Engineer: The target is a DUF469 family protein from Pseudomonas: MLSSQIQELGFELNLGFKEDLSDEAIDAFLDAFLAEAMDANGLDYVGGDDFGLVCLANRGSVSEEQRATVEAWLKGRNELTTIEVSPLLDAWYPEKPINPAS

The starting nanobody, numbered sequentially along its chain, is: QVQLQESGGGLVQAGGSLRLSCAVSGSDFSGLLLGWYRQAPGKQREFVASILLSGLTKYRDSVKGRFTISRDNAKNTVYLQMNSLKPEDTAVYYCNAEDLYLARRGDGEDYWGQGTQVTVSS

Computed backbone of the complex, before any changes:
């Protein structure tokens, strides 16, 4: 019963790109983001190019330190006009208990 | 399985307002990325607005400042408040839901409602 409601924390991003960026510049930014902010920190990203959910690459919860690292990485970039980073939130809801009828 | 039911469409004069609702059932509402899309006759479906689990919102540029997406977890409902409506807003509006967490696990599905017609007369 308790194991069927495992809490895995993540956080959400909402990004705004500068208006005059080429598609090539946006793609280069995304490649750098995935390599330097996600993979290098053991994180995974699900969503669109400019909004989505960050979670651990493996099971478990994102830490506040990891969230702060990603936010700092984003703020160090020149491609963005808007950076919104959510607080940590529960990114996983089991739909059923593991043993609902036993 | 997630089921979506839109309502609130209709005919309105330019400059008017409408509030669309989308009732969501069949899954944990609070775990869904919720959004609105629209499709005018002869055009491709286009993004209008979305709201993340955290409450972060994103809008199509042409509706920003006029439309507001919101969610009410107690009523399992997502809303689109549409103000200062223009004839170019005429379309069928579709509610969309995606479970980003299930998508992360490879089990993700997009869910769509049947649509509600919004017609803005000049």

Analyst: All structures and binding outcomes here are computed predictions, not measurements.

Engineer: What does Leu100Thr in CDR3 do?

Analyst: It is predicted to be neutral. Threonine rests against the target's Leu53 just as leucine does, so a smaller side chain seems sufficient. The starting design remains the reference.

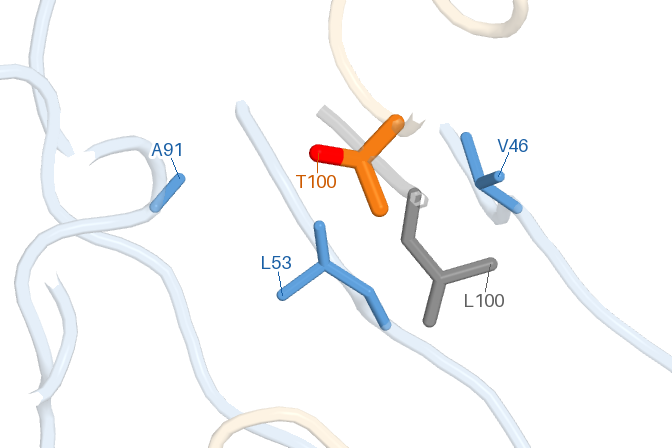
Leu100Thr near target Val46, Leu53 and Ala91, with the old side chain gray, the new one orange and target residues blue. These views use one predicted model apiece and draw its polar contacts as dashes; the description keeps to bonds found in a majority of the models.

Engineer: And Leu52His in CDR2 with Leu102Tyr in CDR3?

Analyst: Predicted binding is greatly reduced. In the reference, Leu52 lies against target Glu12, while Leu102 has no consistent partner. The variant cannot be placed reliably, and neither mutation can be blamed individually.

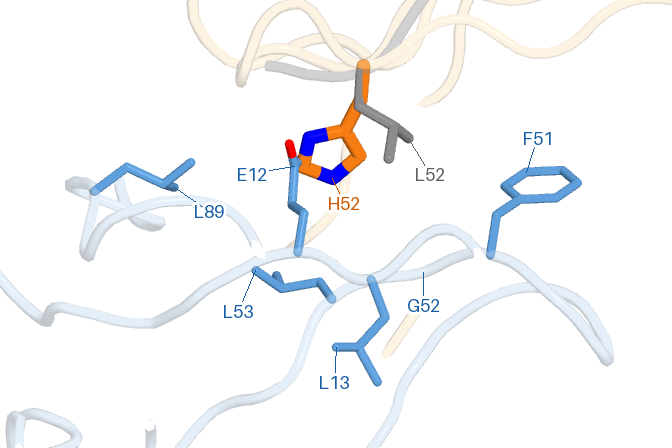
Leu52His overlaid on the reference pose, near target Glu12, Phe51 and Gly52.

Engineer: What about Ser54Asp in CDR2?

Analyst: It ranks worse. Ser54 hydrogen-bonds to target Glu12 through both backbone and side chain. The variant's position is uncertain, but replacing a hydroxyl with a negative charge beside that glutamate probably causes repulsion.

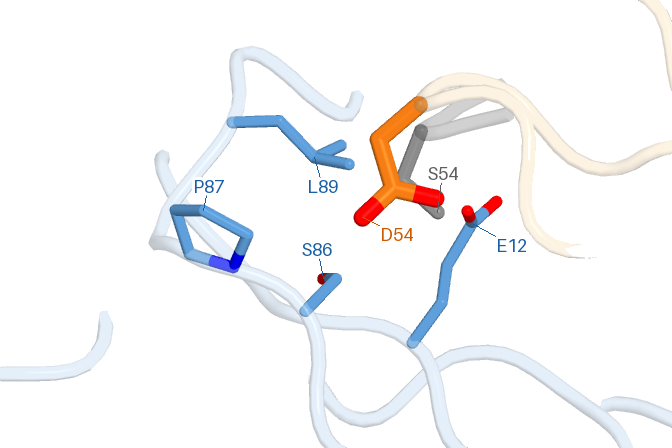
Ser54Asp overlaid on the reference pose, near target Glu12 and Ser86.

Engineer: How does Leu53Ala in CDR2 fare?

Analyst: It is predicted to bind far better and becomes the reference. Alanine keeps the backbone hydrogen bond to target Glu12, but its side chain meets target Pro94 instead of Glu12. Binder Tyr101 now reaches Glu12, and binder Leu100 switches from target Leu53 to Phe51. Removing bulk may let the loops settle more closely.

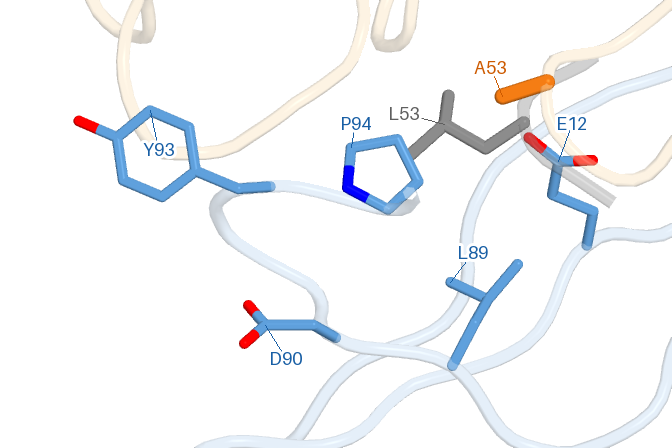
Leu53Ala near target Glu12, Tyr93 and Pro94.

Engineer: What happens with Tyr101Phe in CDR3?

Analyst: Predicted binding is essentially unchanged, so the reference stays. Removing the hydroxyl ends a hydrogen bond to target Glu12, but the ring still contacts the target's Leu53, Ala91 and Trp92. Nonpolar contact seems to matter more here than that bond.

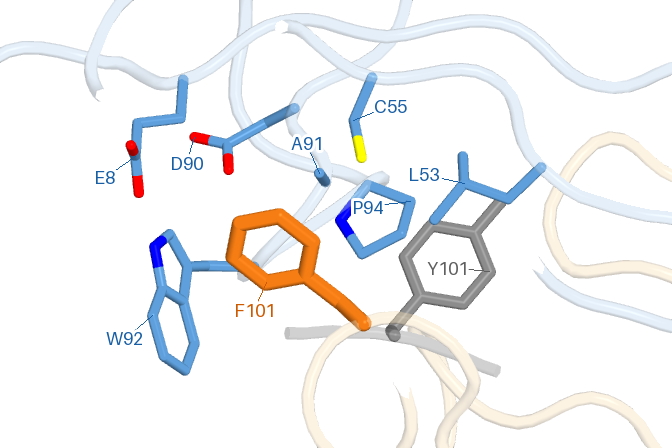
Tyr101Phe near target Leu53, Ala91 and Trp92.

Engineer: And Leu52Phe together with Ala103Leu in CDR3?

Analyst: The pair ranks far worse. Phe52 retains target Glu12 and adds Asn14 and Phe51. However, Ala103 sits against target Trp92 and Tyr93, whereas Leu103 only grazes Val46, and binder Leu102 loses its backbone hydrogen bond to target Ala91. The extra bulk may displace CDR3, though either mutation could be responsible.

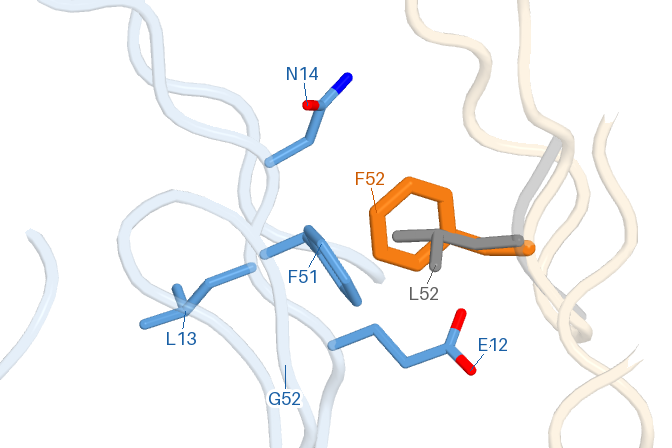
Leu52Phe near target Glu12, Asn14 and Phe51.

Engineer: What about Ser30Lys in CDR1 with Leu100His?

Analyst: Together they are predicted to be strongly deleterious. In the reference, Ser30 touches target Glu95 and Leu100 touches target Phe51. The variant has no dependable placement, so contacts cannot explain the loss or separate the mutations.

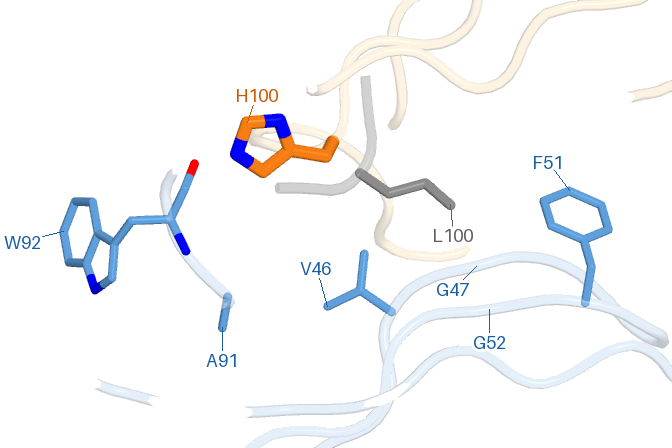
Leu100His overlaid on the reference pose, near target Val46, Phe51 and Gly52.

Engineer: What does Leu52Asp do alone?

Analyst: It is predicted to bind far worse. No reliable complex emerges, but aspartate would replace leucine's contact with target Glu12 with a like charge. It probably also pays a price for being shielded from water.

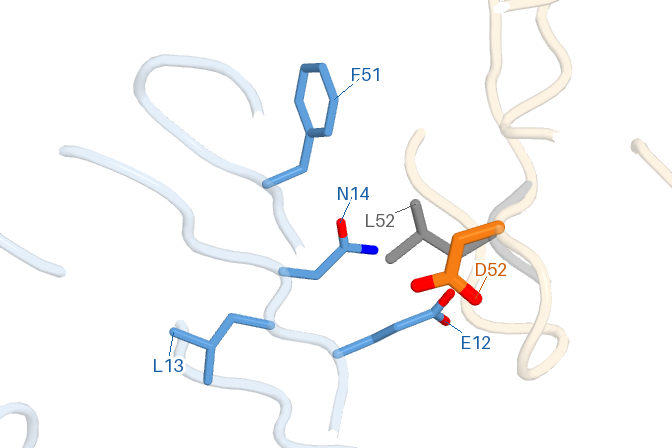
Leu52Asp overlaid on the reference pose, near target Glu12 and Phe51.

Engineer: How about Ala53Asn and Leu56Gly, both in CDR2?

Analyst: Predicted binding is sharply reduced. Asn53 preserves alanine's contacts with target Glu12 and Pro94. Binder Leu56 covers target Asn14, Glu84 and Ser86, whereas glycine only brushes the first two, and binder Tyr101 loses target Trp92. Losing the leucine's surface is a plausible cause, but asparagine may contribute.

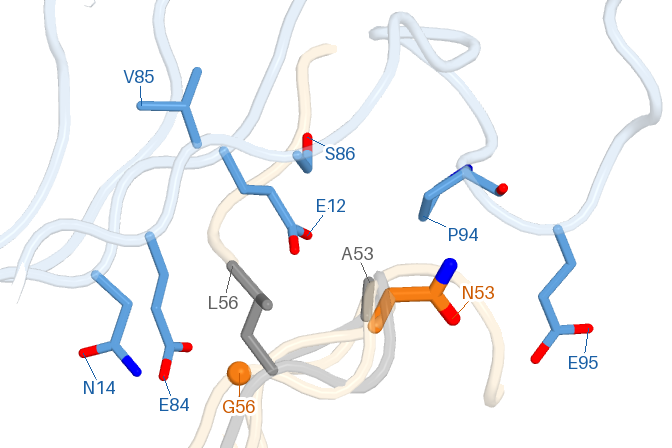
Leu56Gly and Ala53Asn near target Glu12, Asn14, Glu84 and Pro94.

Engineer: And Lys58Glu in CDR2?

Analyst: That design ranks worse. Lys58 forms a salt bridge with target Asp50 and hydrogen-bonds to the target backbone, including at Leu15. Glutamate gives these up and puts a negative charge near Asp50, which likely explains the drop.

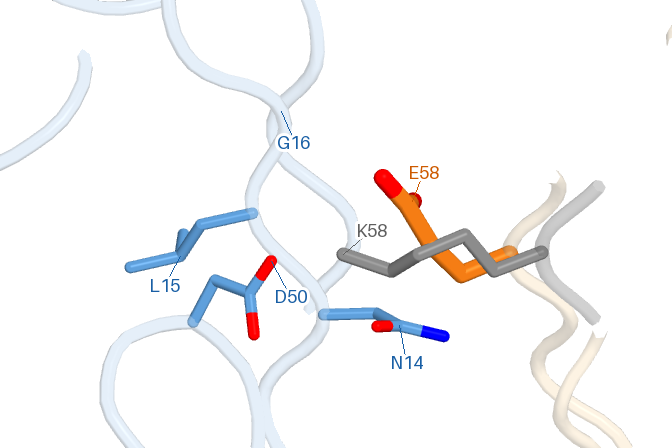
Lys58Glu near target Leu15 and Asp50.

Engineer: What comes of Asp28Thr in CDR1?

Analyst: It ranks about the same, and the reference stands. Aspartate only skims target Tyr93 and threonine has no lasting contact, so this position appears peripheral.

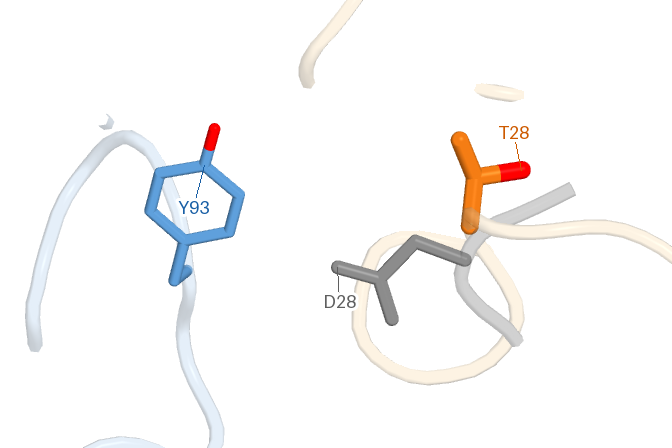
Asp28Thr near target Tyr93.

Engineer: What about Gly31Arg, also in CDR1?

Analyst: Predicted binding is greatly improved, making this the reference. Glycine scarcely reaches target Pro94, while arginine lies against Trp92 and Pro94 and hydrogen-bonds to the Trp92 backbone. Its long chain and polar tip apparently engage underused surface, outweighing binder Tyr101's loss of contact with target Glu12.

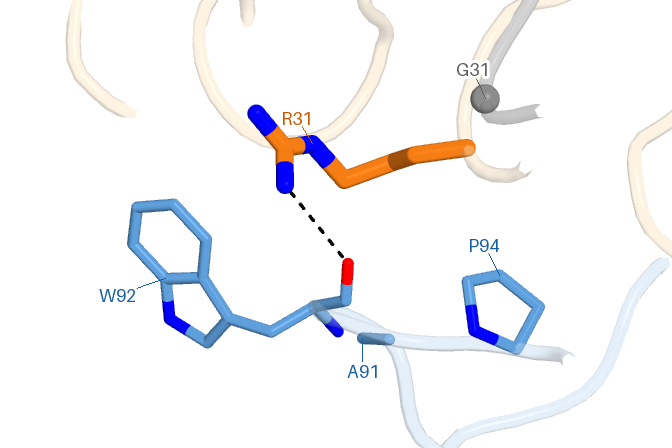
Gly31Arg near target Trp92 and Pro94.

Engineer: And Arg105Lys in CDR3?

Analyst: The mutation is predicted to be neutral and is not kept. Arg105 has no consistent partner in the reference, and lysine only grazes target Glu8, so neither seems to contribute much.

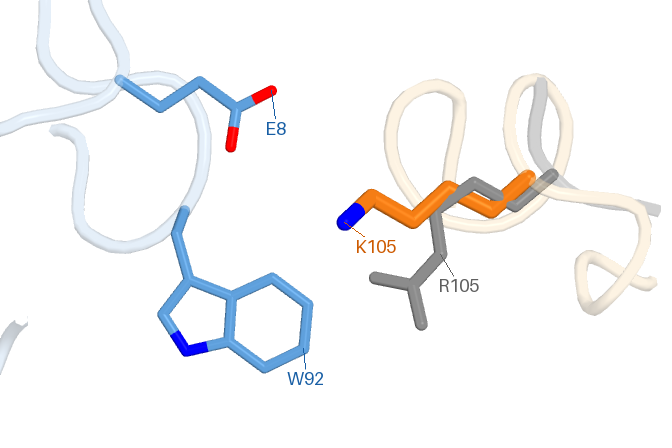
Arg105Lys near target Glu8 and Trp92.

Engineer: How does Leu52His fare with Leu56Asn?

Analyst: That design ranks far worse. In the reference, binder Leu52 contacts target Glu12 and Phe51, and binder Leu56 spans target Glu12, Leu13, Asn14 and Glu84. The variant cannot be positioned with confidence. Polar replacements may undermine this packing, though their separate effects are unknown.

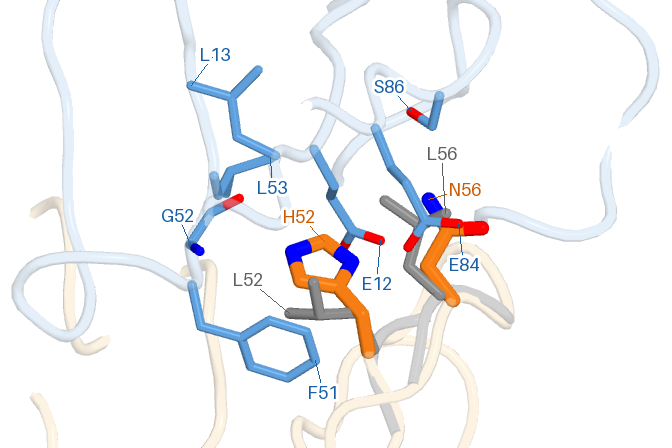
Leu56Asn and Leu52His overlaid on the reference pose, near target Glu12, Phe51 and Glu84.

Engineer: What does Leu33Gln in CDR1 do?

Analyst: It is predicted to be deleterious. Glutamine still meets target Phe51, but a polar amide probably suits that ring less well than leucine. Binder Leu56 also loses contact with target Asn14.

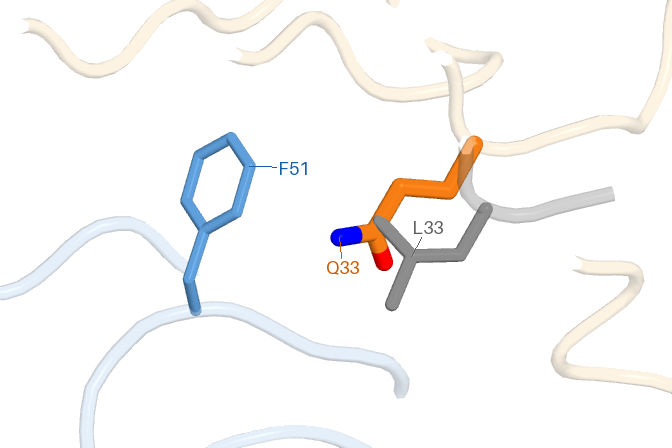
Leu33Gln near target Phe51.

Engineer: And Tyr101Ile with Arg105Tyr?

Analyst: This pair is predicted to bind better and becomes the reference. Ile101 gives up tyrosine's hydrogen bond to target Glu8, keeps Ala91 and Trp92, and adds target Leu53. Unlike the unengaged arginine, Tyr105 hydrogen-bonds to target Glu8 and rests against Trp92. Binder Arg104 also gains packing against target Asp44. The two mutations may divide the old tyrosine's job, but neither can be credited alone.

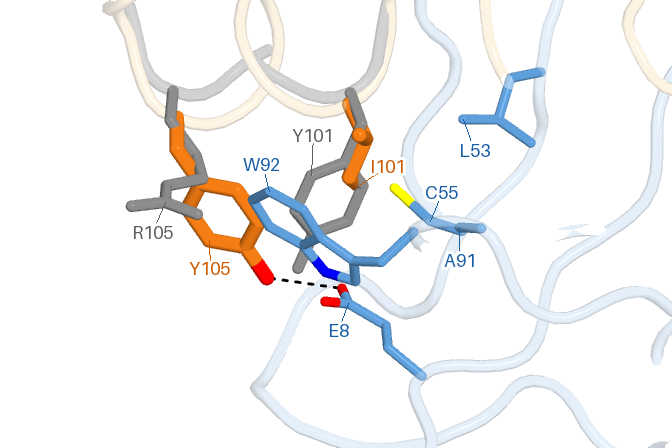
Tyr101Ile and Arg105Tyr near target Glu8, Leu53, Ala91 and Trp92.

Engineer: Which design is best overall?

Analyst: The one carrying Gly31Arg, Leu53Ala, Tyr101Ile and Arg105Tyr. It ranks far better than the start and has a confidently predicted interface: QVQLQESGGGLVQAGGSLRLSCAVSGSDFSRLLLGWYRQAPGKQREFVASILASGLTKYRDSVKGRFTISRDNAKNTVYLQMNSLKPEDTAVYYCNAEDLILARYGDGEDYWGQGTQVTVSS

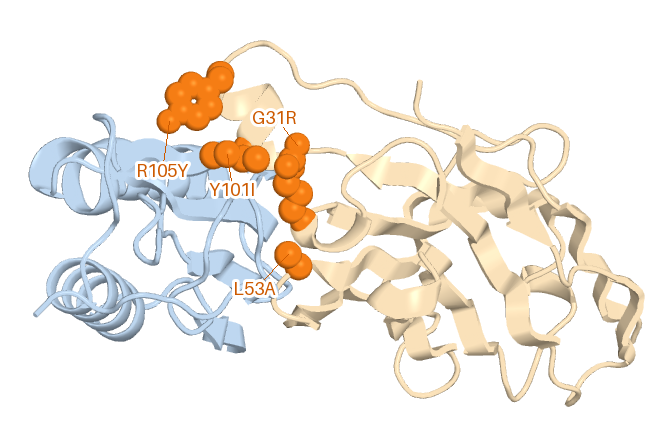
The final complex, with the target pale blue, the binder pale orange and side chains that differ from the start as orange spheres.

Engineer: What does this target want from a binder?

Analyst: The predictions favor a snug CDR2 along the target's Glu12 to Leu15 strand. On the binder, that means small alanine at 53, serine at 54 to hydrogen-bond with target Glu12, and leucines at 52 and 56, although 56 is only ever changed alongside another position. Binder Leu33 supplies a nonpolar partner for target Phe51.

They also favor covering target Trp92 and its neighbors with binder Arg31, a hydrophobic residue at 101 and, in combination with Ile101, Tyr105 reaching target Glu8. Positive side chains meet the target's acids: binder Lys58 pairs with Asp50, and binder Arg104, never varied, pairs with Asp44.

The predictions disfavor acidic residues at binder positions 52, 54 and 58, leucine's bulk at 53 and a polar amide at 33. Histidine or phenylalanine at 52 and glycine or asparagine at 56 remain suspect, since each appears only in a pair that ranks far worse.